Reading a minibinder interface, one change at a time

The surface this minibinder covers is a patch of strands and loops on a flavin reductase like domain-containing protein from Streptomycetaceae. The 75-residue binder lays its own strand along a target strand and sets helices beside it.

Target sequence: MNSVYAAAPELGTEACRSLYRKLAAGVTVVTTCGLDGEPQGLTASSVTTLSLRPPMMLVCLATGSGTLAAIRTRRAFAIHLLRAEQTALAAAFASSSGTGKFAGVEFQWALGIPVLPGTMGWATCALADERRYGDHSVVVGSVISVSDGKGEPLIWHDRRFRELSARERRDAFAEN

Starting binder: SDSDEDNRHHYIGEADFIDELRDQGLPEETIEKVIAFIKKHDEDPSDPDQFKLNGKGAKKVFAFLDPLIAYYRSR

This is the structural model for those sequences.
């Protein structure tokens, strides 16, 4: 009974990437500040709401991320939902370069971390938990404050920035 | 400033915020002063569980708070 049938073949990373590209996600920028006082941030699409009571969100960050390292020491971060028009902001924070991400970016300080005005909204979080799963960590935040902004979401899908159609499908929302 | 940004609303959960200030090392009497300051800018004082600030109020609140947080974190 110890045969090839007892263990499934390992699925190739290209098959996974092909599927993962189809998962549409809202584009965010995660920000924090290192102990040196320097703002840190990165673009992320692996963000979701987690809980309402208590209010919590999560984001998945690569284990080698400088922003993850800063979150561990600062124990606070913000998650910004980007508007459809903010592709330049998304691109600036998607770079792996450690310099210049905040150059030309308006930000203010809130709870000792940078927050980005003009986004569709943001949450400031206290670090509630971090746990490694493979090549990423799940970073759980207890939501301390939220900013309620305007605009339509910037979407990441199929390795492209996209936006929602202006056309609305009434039958999809008949229950509201 | 941008009028949309000035009219943007910020919501702060009072209990979770007090807990965060304690974790940052603020003494209780300082926390009381912070809460009193935020209440001056609260646009919906009828909601006891949260503060609602517009963009101008939020800027003032964070400008008040950030030096305090920095001071107590350095202790």
């Amino acid at each position: 009974m110890n045969s090839v049938y007892a263990a499934a073949p390992e699925l190739g990373t290209e098959a996974c990437r092909s599927l993962y590209r189809k998962l549409a996600a809202g584009v965010t920028v995660v920000t924090t500040c290192g102990l040196d006082g320097e703002p840190q941030g990165l673009t992320a699409s692996s963000v979701t709401t987690l809980s309402l009571r208590p209010p919590m969100m999560l984001v998945c960050l690569a284990t080698g991320s400088g922003t993850l390292a800063a979150i561990r020491t600062r124990r606070a971060f913000a998650i910004h939902l980007l508007r459809a028009e903010q592709t330049a902001l998304a691109a600036a924070f998607a770079s792996s370069s450690g310099t210049g991400k905040f150059a030309g970016v308006e930000f203010q300080w809130a709870l000792g971390i940078p927050v980005l005005p003009g986004t569709m909204g943001w949450a400031t979080c206290a670090l509630a938990d971090e746990r490694r799963y493979g090549d990423h960590s799940v970073v759980v935040g207890s939501v301390i404050s939220v900013s309620d902004g305007k605009g339509e979401p910037l979407i990441w899908h199929d390795r492209r920035f996209r936006e929602l159609s202006a056309r609305e499908r009434r039958d999809a929302f008949a229950e509201n | 400033s941008d009028s949309d940004e000035d009219n943007r609303h910020h919501y702060i959960g009072e209990a979770d915020f007090i807990d965060e200030l304690r974790d940052q090392g603020l003494p209780e009497e300082t926390i009381e002063k912070v809460i009193a300051f935020i209440k001056k800018h609260d646009e919906d004082p009828s909601d006891p569980d949260q503060f609602k600030l517009n963009g101008k109020g939020a800027k003032k609140v964070f400008a008040f708070l950030d030096p305090l947080i920095a001071y107590y974190r350095s202790r």

Every structure and outcome here is computed, and none has been confirmed by experiment. Each round makes one change to the current lead, which is the best binder so far, beginning with the starting design.

1. Does p.Arg8Ala weaken or strengthen the predicted grip? This loop arginine hydrogen-bonds to the backbone of target Thr119 and rests against Trp122 and Gly149. Prediction: weakens it. The binder cannot be placed reliably, plausibly because alanine has neither the reach nor the hydrogen-bonding side chain.

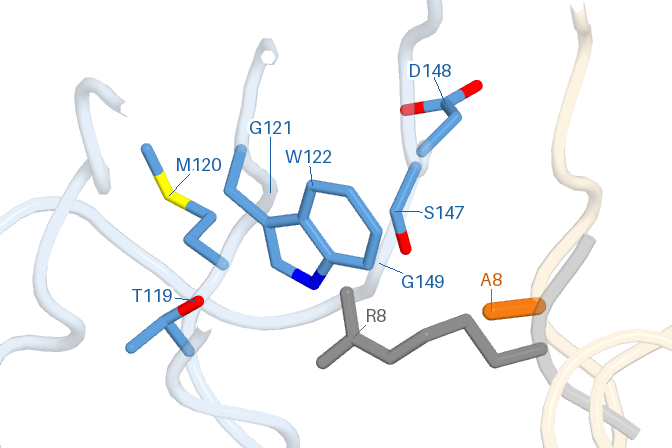
The change p.Arg8Ala, with the old side chain gray, the new one orange, and target residues including Thr119, Trp122 and Gly149 blue. Dashes in these pictures mark polar contacts in a single prediction; some don't hold up in repeat predictions, and the text doesn't count them.

2. What would you expect from p.Asp66Trp? In the binder's third helix, Asp66 touches target Trp109 and hydrogen-bonds to the backbone of Leu111 and Gly112. Prediction: weaker binding, likely. The variant's placement is uncertain; a bulky ring probably cannot replace a carboxylate that accepts bonds from the target loop.

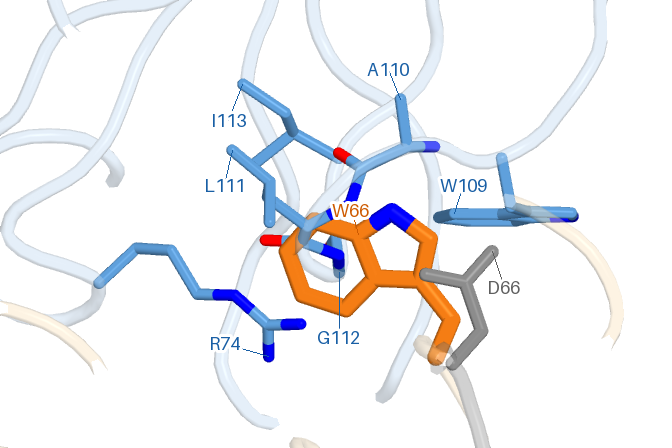
The change p.Asp66Trp, overlaid on the earlier pose, with target Trp109, Leu111 and Gly112.

3. What does p.Glu5His do to the modelled strength of the complex? This loop glutamate meets target Pro117 and hydrogen-bonds to the Gly118 backbone. Prediction: nothing notable, so the lead stays. Histidine makes no lasting contact, suggesting that those interactions contribute little.

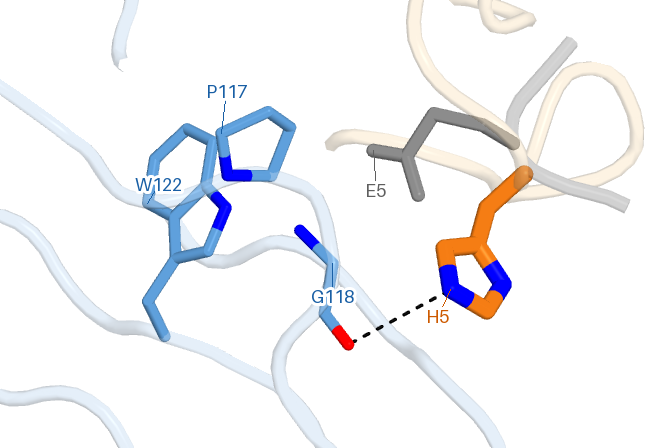
The change p.Glu5His beside target Pro117 and Gly118.

4. Does p.Phe62Ile, replacing a third-helix ring that lies against target Ala110, loosen or tighten the predicted grip? Prediction: loosens it. No dependable arrangement emerges. The shorter, branched isoleucine may fail to cover the same surface.

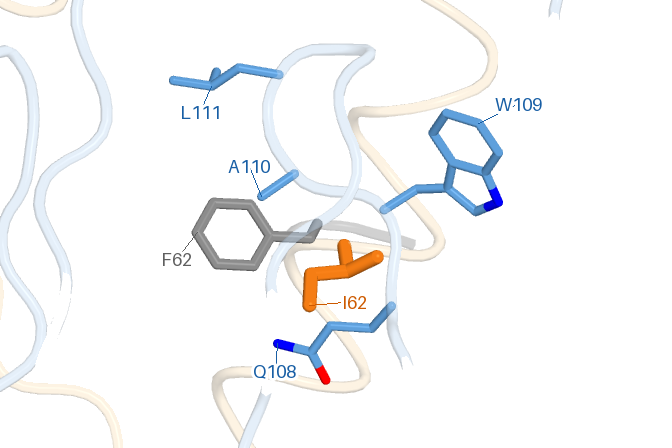
The change p.Phe62Ile, overlaid on the earlier pose, with target Ala110 and Leu111.

5. What would you expect from p.Lys59Gln, where the third helix only grazes target Gln108? Prediction: roughly unchanged binding, and the change is not kept. The variant's placement is uncertain, so contacts cannot explain the result.

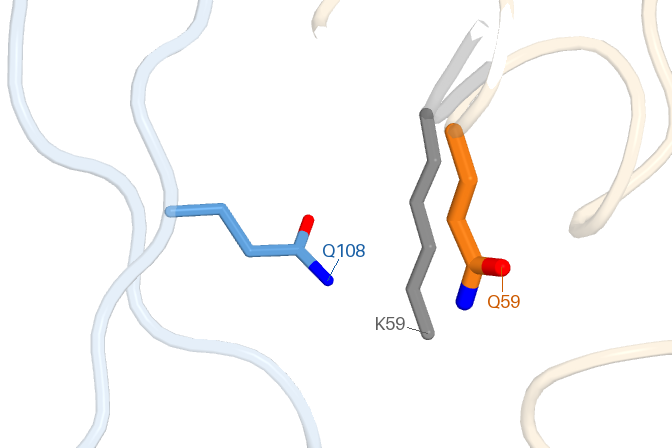
The change p.Lys59Gln beside target Gln108.

6. What does p.Asp66Ser do to the modelled complex, given the aspartate's bonds to the backbone of target Leu111 and Gly112? Prediction: weakens it. The binding geometry is unresolved. With both small and large replacements faring worse, aspartate's particular charge and shape seem to matter.

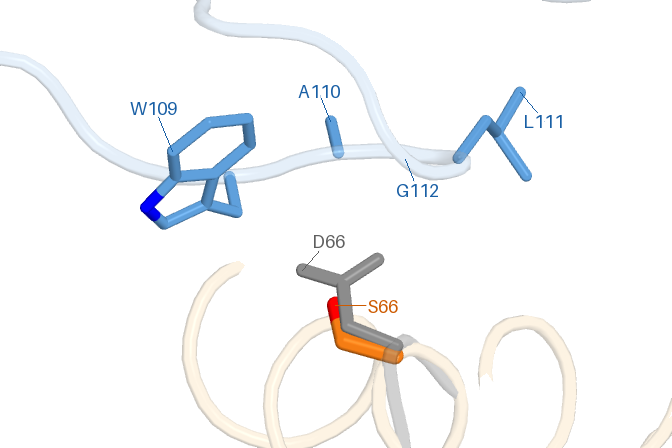
The change p.Asp66Ser, overlaid on the earlier pose, with target Leu111 and Gly112.

7. Does p.Arg73Lys weaken or strengthen the predicted grip? This third-helix arginine leans on target Arg74, positive against positive. Prediction: neither, and the lead stays. Lysine keeps that contact, while binder Phe62 picks up target Trp122. Any repulsion presumably persists, since the charge is the same.

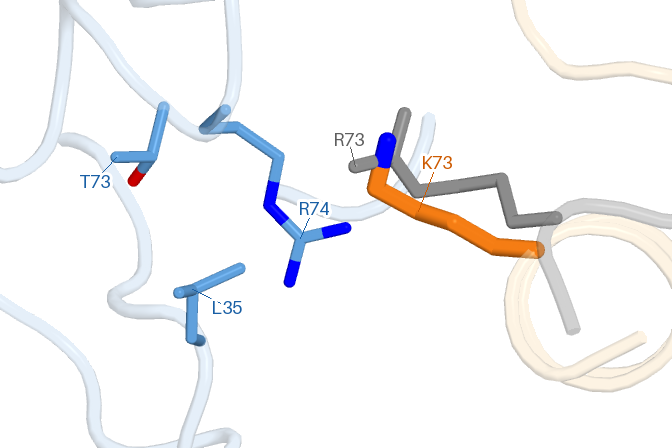
The change p.Arg73Lys beside target Thr73 and Arg74.

8. What would you expect from p.His10Tyr, where the binder's strand meets target Trp122 and Ser147? Prediction: weaker binding, likely. The binder has no well-defined position. Perhaps the longer tyrosine fits poorly beside the target's tryptophan.

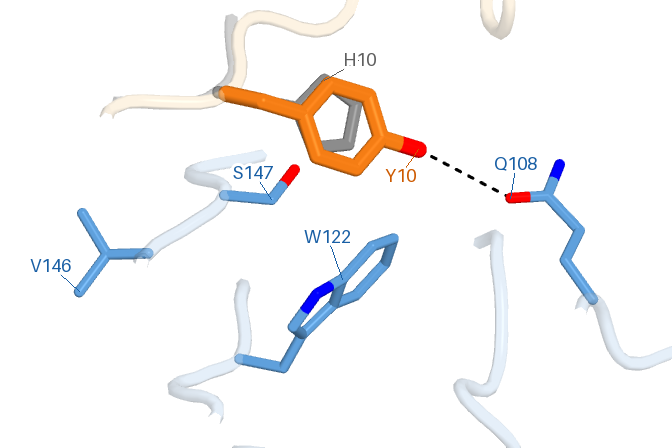
The change p.His10Tyr beside target Trp122 and Ser147.

9. What does p.Ile12Thr do to the modelled complex? This strand isoleucine sits against target Ser145. Prediction: weakens it. The new contacts are uncertain. Threonine keeps the branching that suits strands, so the loss of nonpolar surface is a likelier cause.

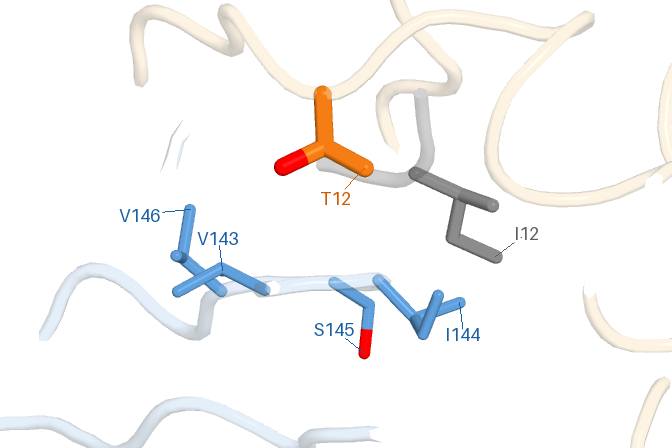
The change p.Ile12Thr, overlaid on the earlier pose, with target Ile144 and Ser145.

10. Does p.Phe17Lys loosen or tighten the predicted grip? From the first helix, Phe17 contacts target Leu111 and Ile144. Prediction: loosens it. No trustworthy placement is found, probably because a charge is costly to bury against two hydrophobic side chains.

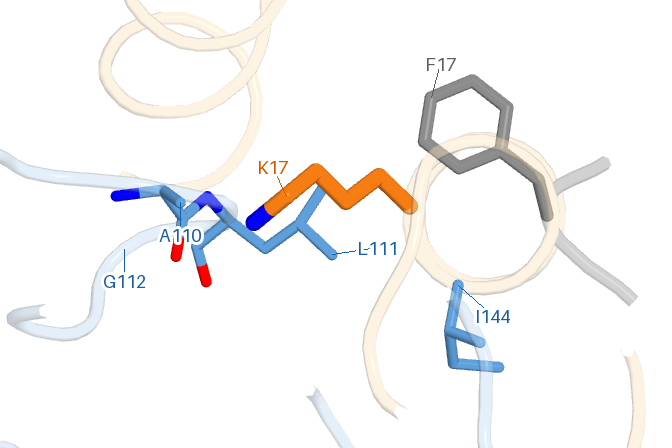
The change p.Phe17Lys, overlaid on the earlier pose, with target Leu111 and Ile144.

11. What would you expect from p.Leu65Ile, at a third-helix leucine that just brushes target Leu111? Prediction: stronger binding, probably, and this becomes the current lead. Isoleucine settles against Leu111. Branching nearer the backbone apparently puts the same nonpolar bulk where the target can use it.

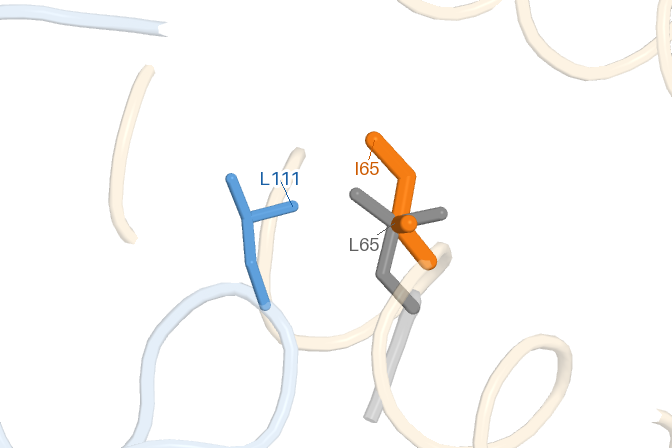
The change p.Leu65Ile beside target Leu111.

12. What does p.Asp16Ala do to the modelled complex? This first-helix aspartate skims target Pro55 and Val143. Prediction: strengthens it, and the change is carried forward. Alanine lightly touches target Val143 and Ile144, and binder Glu20 gains a salt bridge to target Arg74. That bridge may help, as may removing a charge from nonpolar surroundings.

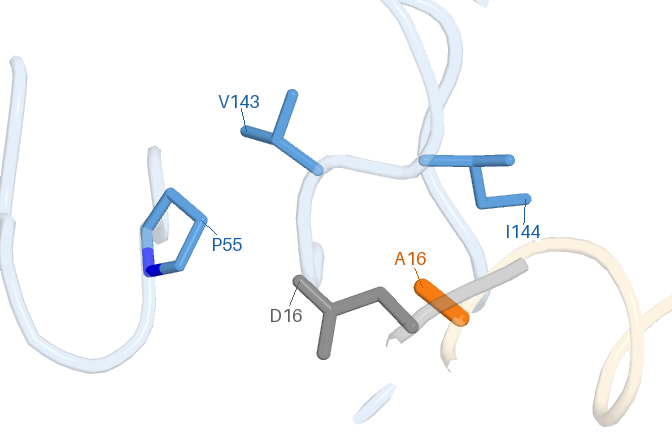
The change p.Asp16Ala beside target Pro55, Val143 and Ile144.

13. Does p.Phe17Leu, replacing the ring against target Leu111 and Ile144, weaken or strengthen the predicted grip? Prediction: strengthens it, giving a new lead. Leucine has the same partners, so contacts alone do not explain the gain; its shape may simply nest better between them.

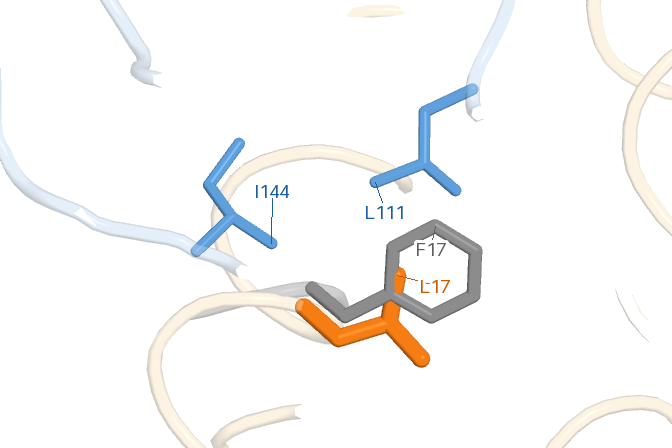
The change p.Phe17Leu beside target Leu111 and Ile144.

14. What would you expect from p.His10Leu, at the histidine touching target Trp122 and Ser147? Prediction: roughly unchanged binding, so histidine stays. Leucine keeps both partners and adds target Ser145 and Val146, yet wider contact brings no clear benefit. Taken with the tyrosine result, this suggests that moderate size matters more than a ring.

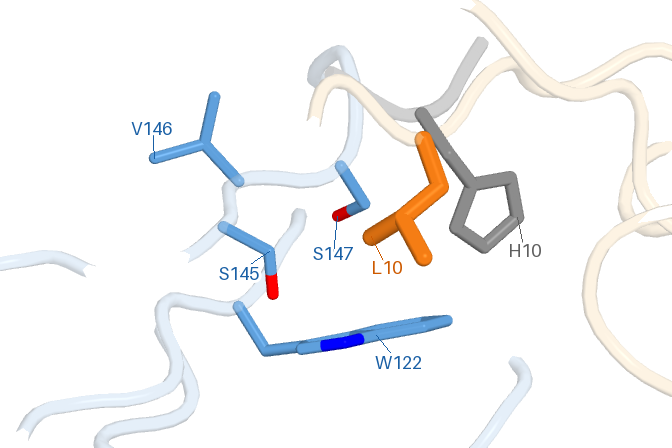
The change p.His10Leu beside target Trp122, Ser145, Val146 and Ser147.

15. What does p.Ala16Val do to the modelled complex? In the current lead, Ala16 rests against target Ile144. Prediction: weakens it. Valine keeps that contact, leaving the cause unclear. It may crowd the site, and it generally suits helices less well than alanine.

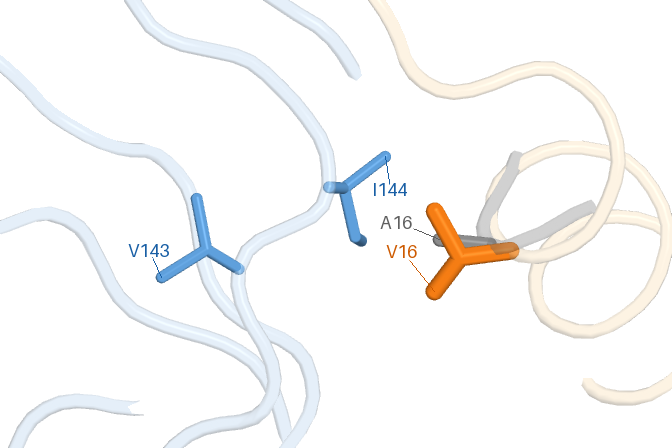
The change p.Ala16Val beside target Val143 and Ile144.

16. Does p.Arg8Tyr loosen or tighten the predicted grip? The arginine now hydrogen-bonds to target Ser147 and the Thr119 backbone, and touches Asp148. Prediction: loosens it. Tyrosine finds no stable partner, and binder Glu5 loses hold of target Pro117 and Gly118. As alanine also fares worse, arginine's long polar reach seems to secure this loop.

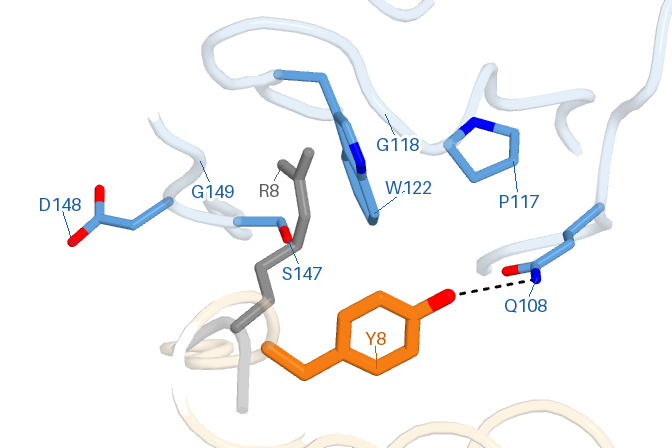
The change p.Arg8Tyr beside target Pro117, Gly118, Ser147 and Asp148.

17. What would you expect from p.Glu20Tyr? In the current lead, this first-helix glutamate lies against target Ile144. Prediction: stronger binding, probably, and the change is kept. Tyrosine covers target Ala76, Leu111 and Ile144 and hydrogen-bonds to the Leu111 backbone. Binder Asp23 gains a salt bridge to target Arg75, and binder Gln24 bonds to the backbone of target Arg74, although binder Ala16 loses its packing against Ile144. A ring with a polar tip appears well suited to a hydrophobic patch bordered by exposed backbone.

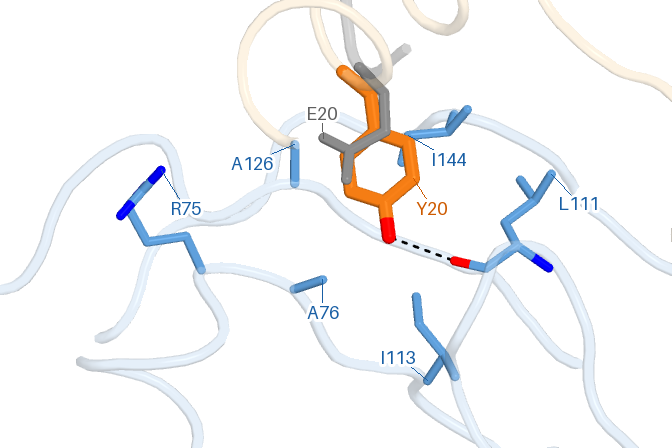
The change p.Glu20Tyr beside target Arg75, Ala76, Leu111 and Ile144.

18. What does p.Leu17Lys, at the leucine contacting target Leu111 and Ile144, do to the modelled complex? Prediction: weakens it greatly. Lysine holds no consistent contact and the binder shifts position. As in round 10, this nonpolar spot seems to reject a charge.

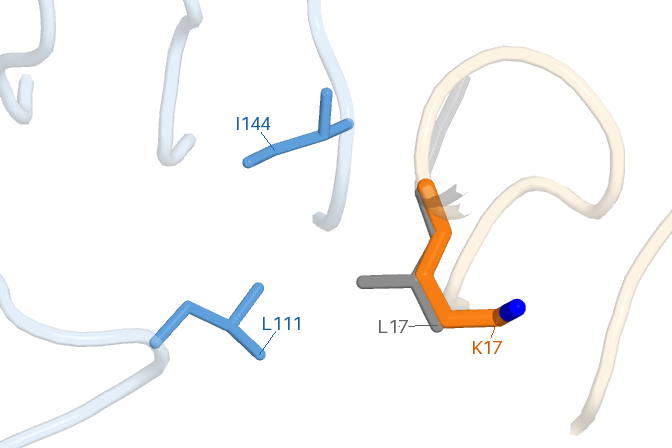
The change p.Leu17Lys beside target Leu111 and Ile144.

The best design comes from round 17. It carries p.Asp16Ala, p.Phe17Leu, p.Glu20Tyr and p.Leu65Ile, ranks far above the start, and has a confidently predicted interface.

Final binder: SDSDEDNRHHYIGEAALIDYLRDQGLPEETIEKVIAFIKKHDEDPSDPDQFKLNGKGAKKVFAFIDPLIAYYRSR

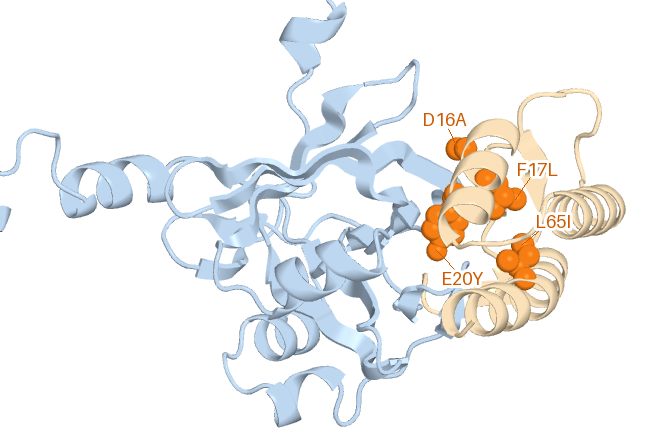
The whole final complex, with the target pale blue, the binder pale orange, and side chains that differ from the start as orange spheres.

The predictions favor a binder that pairs with the target's strand and covers the neighboring hydrophobic patch. Binder His9, Tyr11 and Gly13 make backbone hydrogen bonds to target Asp148, Val146 and Ile144, respectively. Around target Leu111 and Ile144, the favored binder residues are leucine at 17, isoleucine at 65, a small alanine at 16, and a tyrosine at 20 that both packs and hydrogen-bonds.

Elsewhere on the binder, they favor keeping Arg8 and Asp66 to engage the backbone of target loops, Ile12 and Phe62 for nonpolar cover, and a medium-sized residue at 10. Positions 5, 59 and 73 tolerate the one replacement tried at each. The predictions argue against lysine at 17 above all, and also against aspartate or valine at 16, tyrosine at 10, threonine at 12 and isoleucine at 62.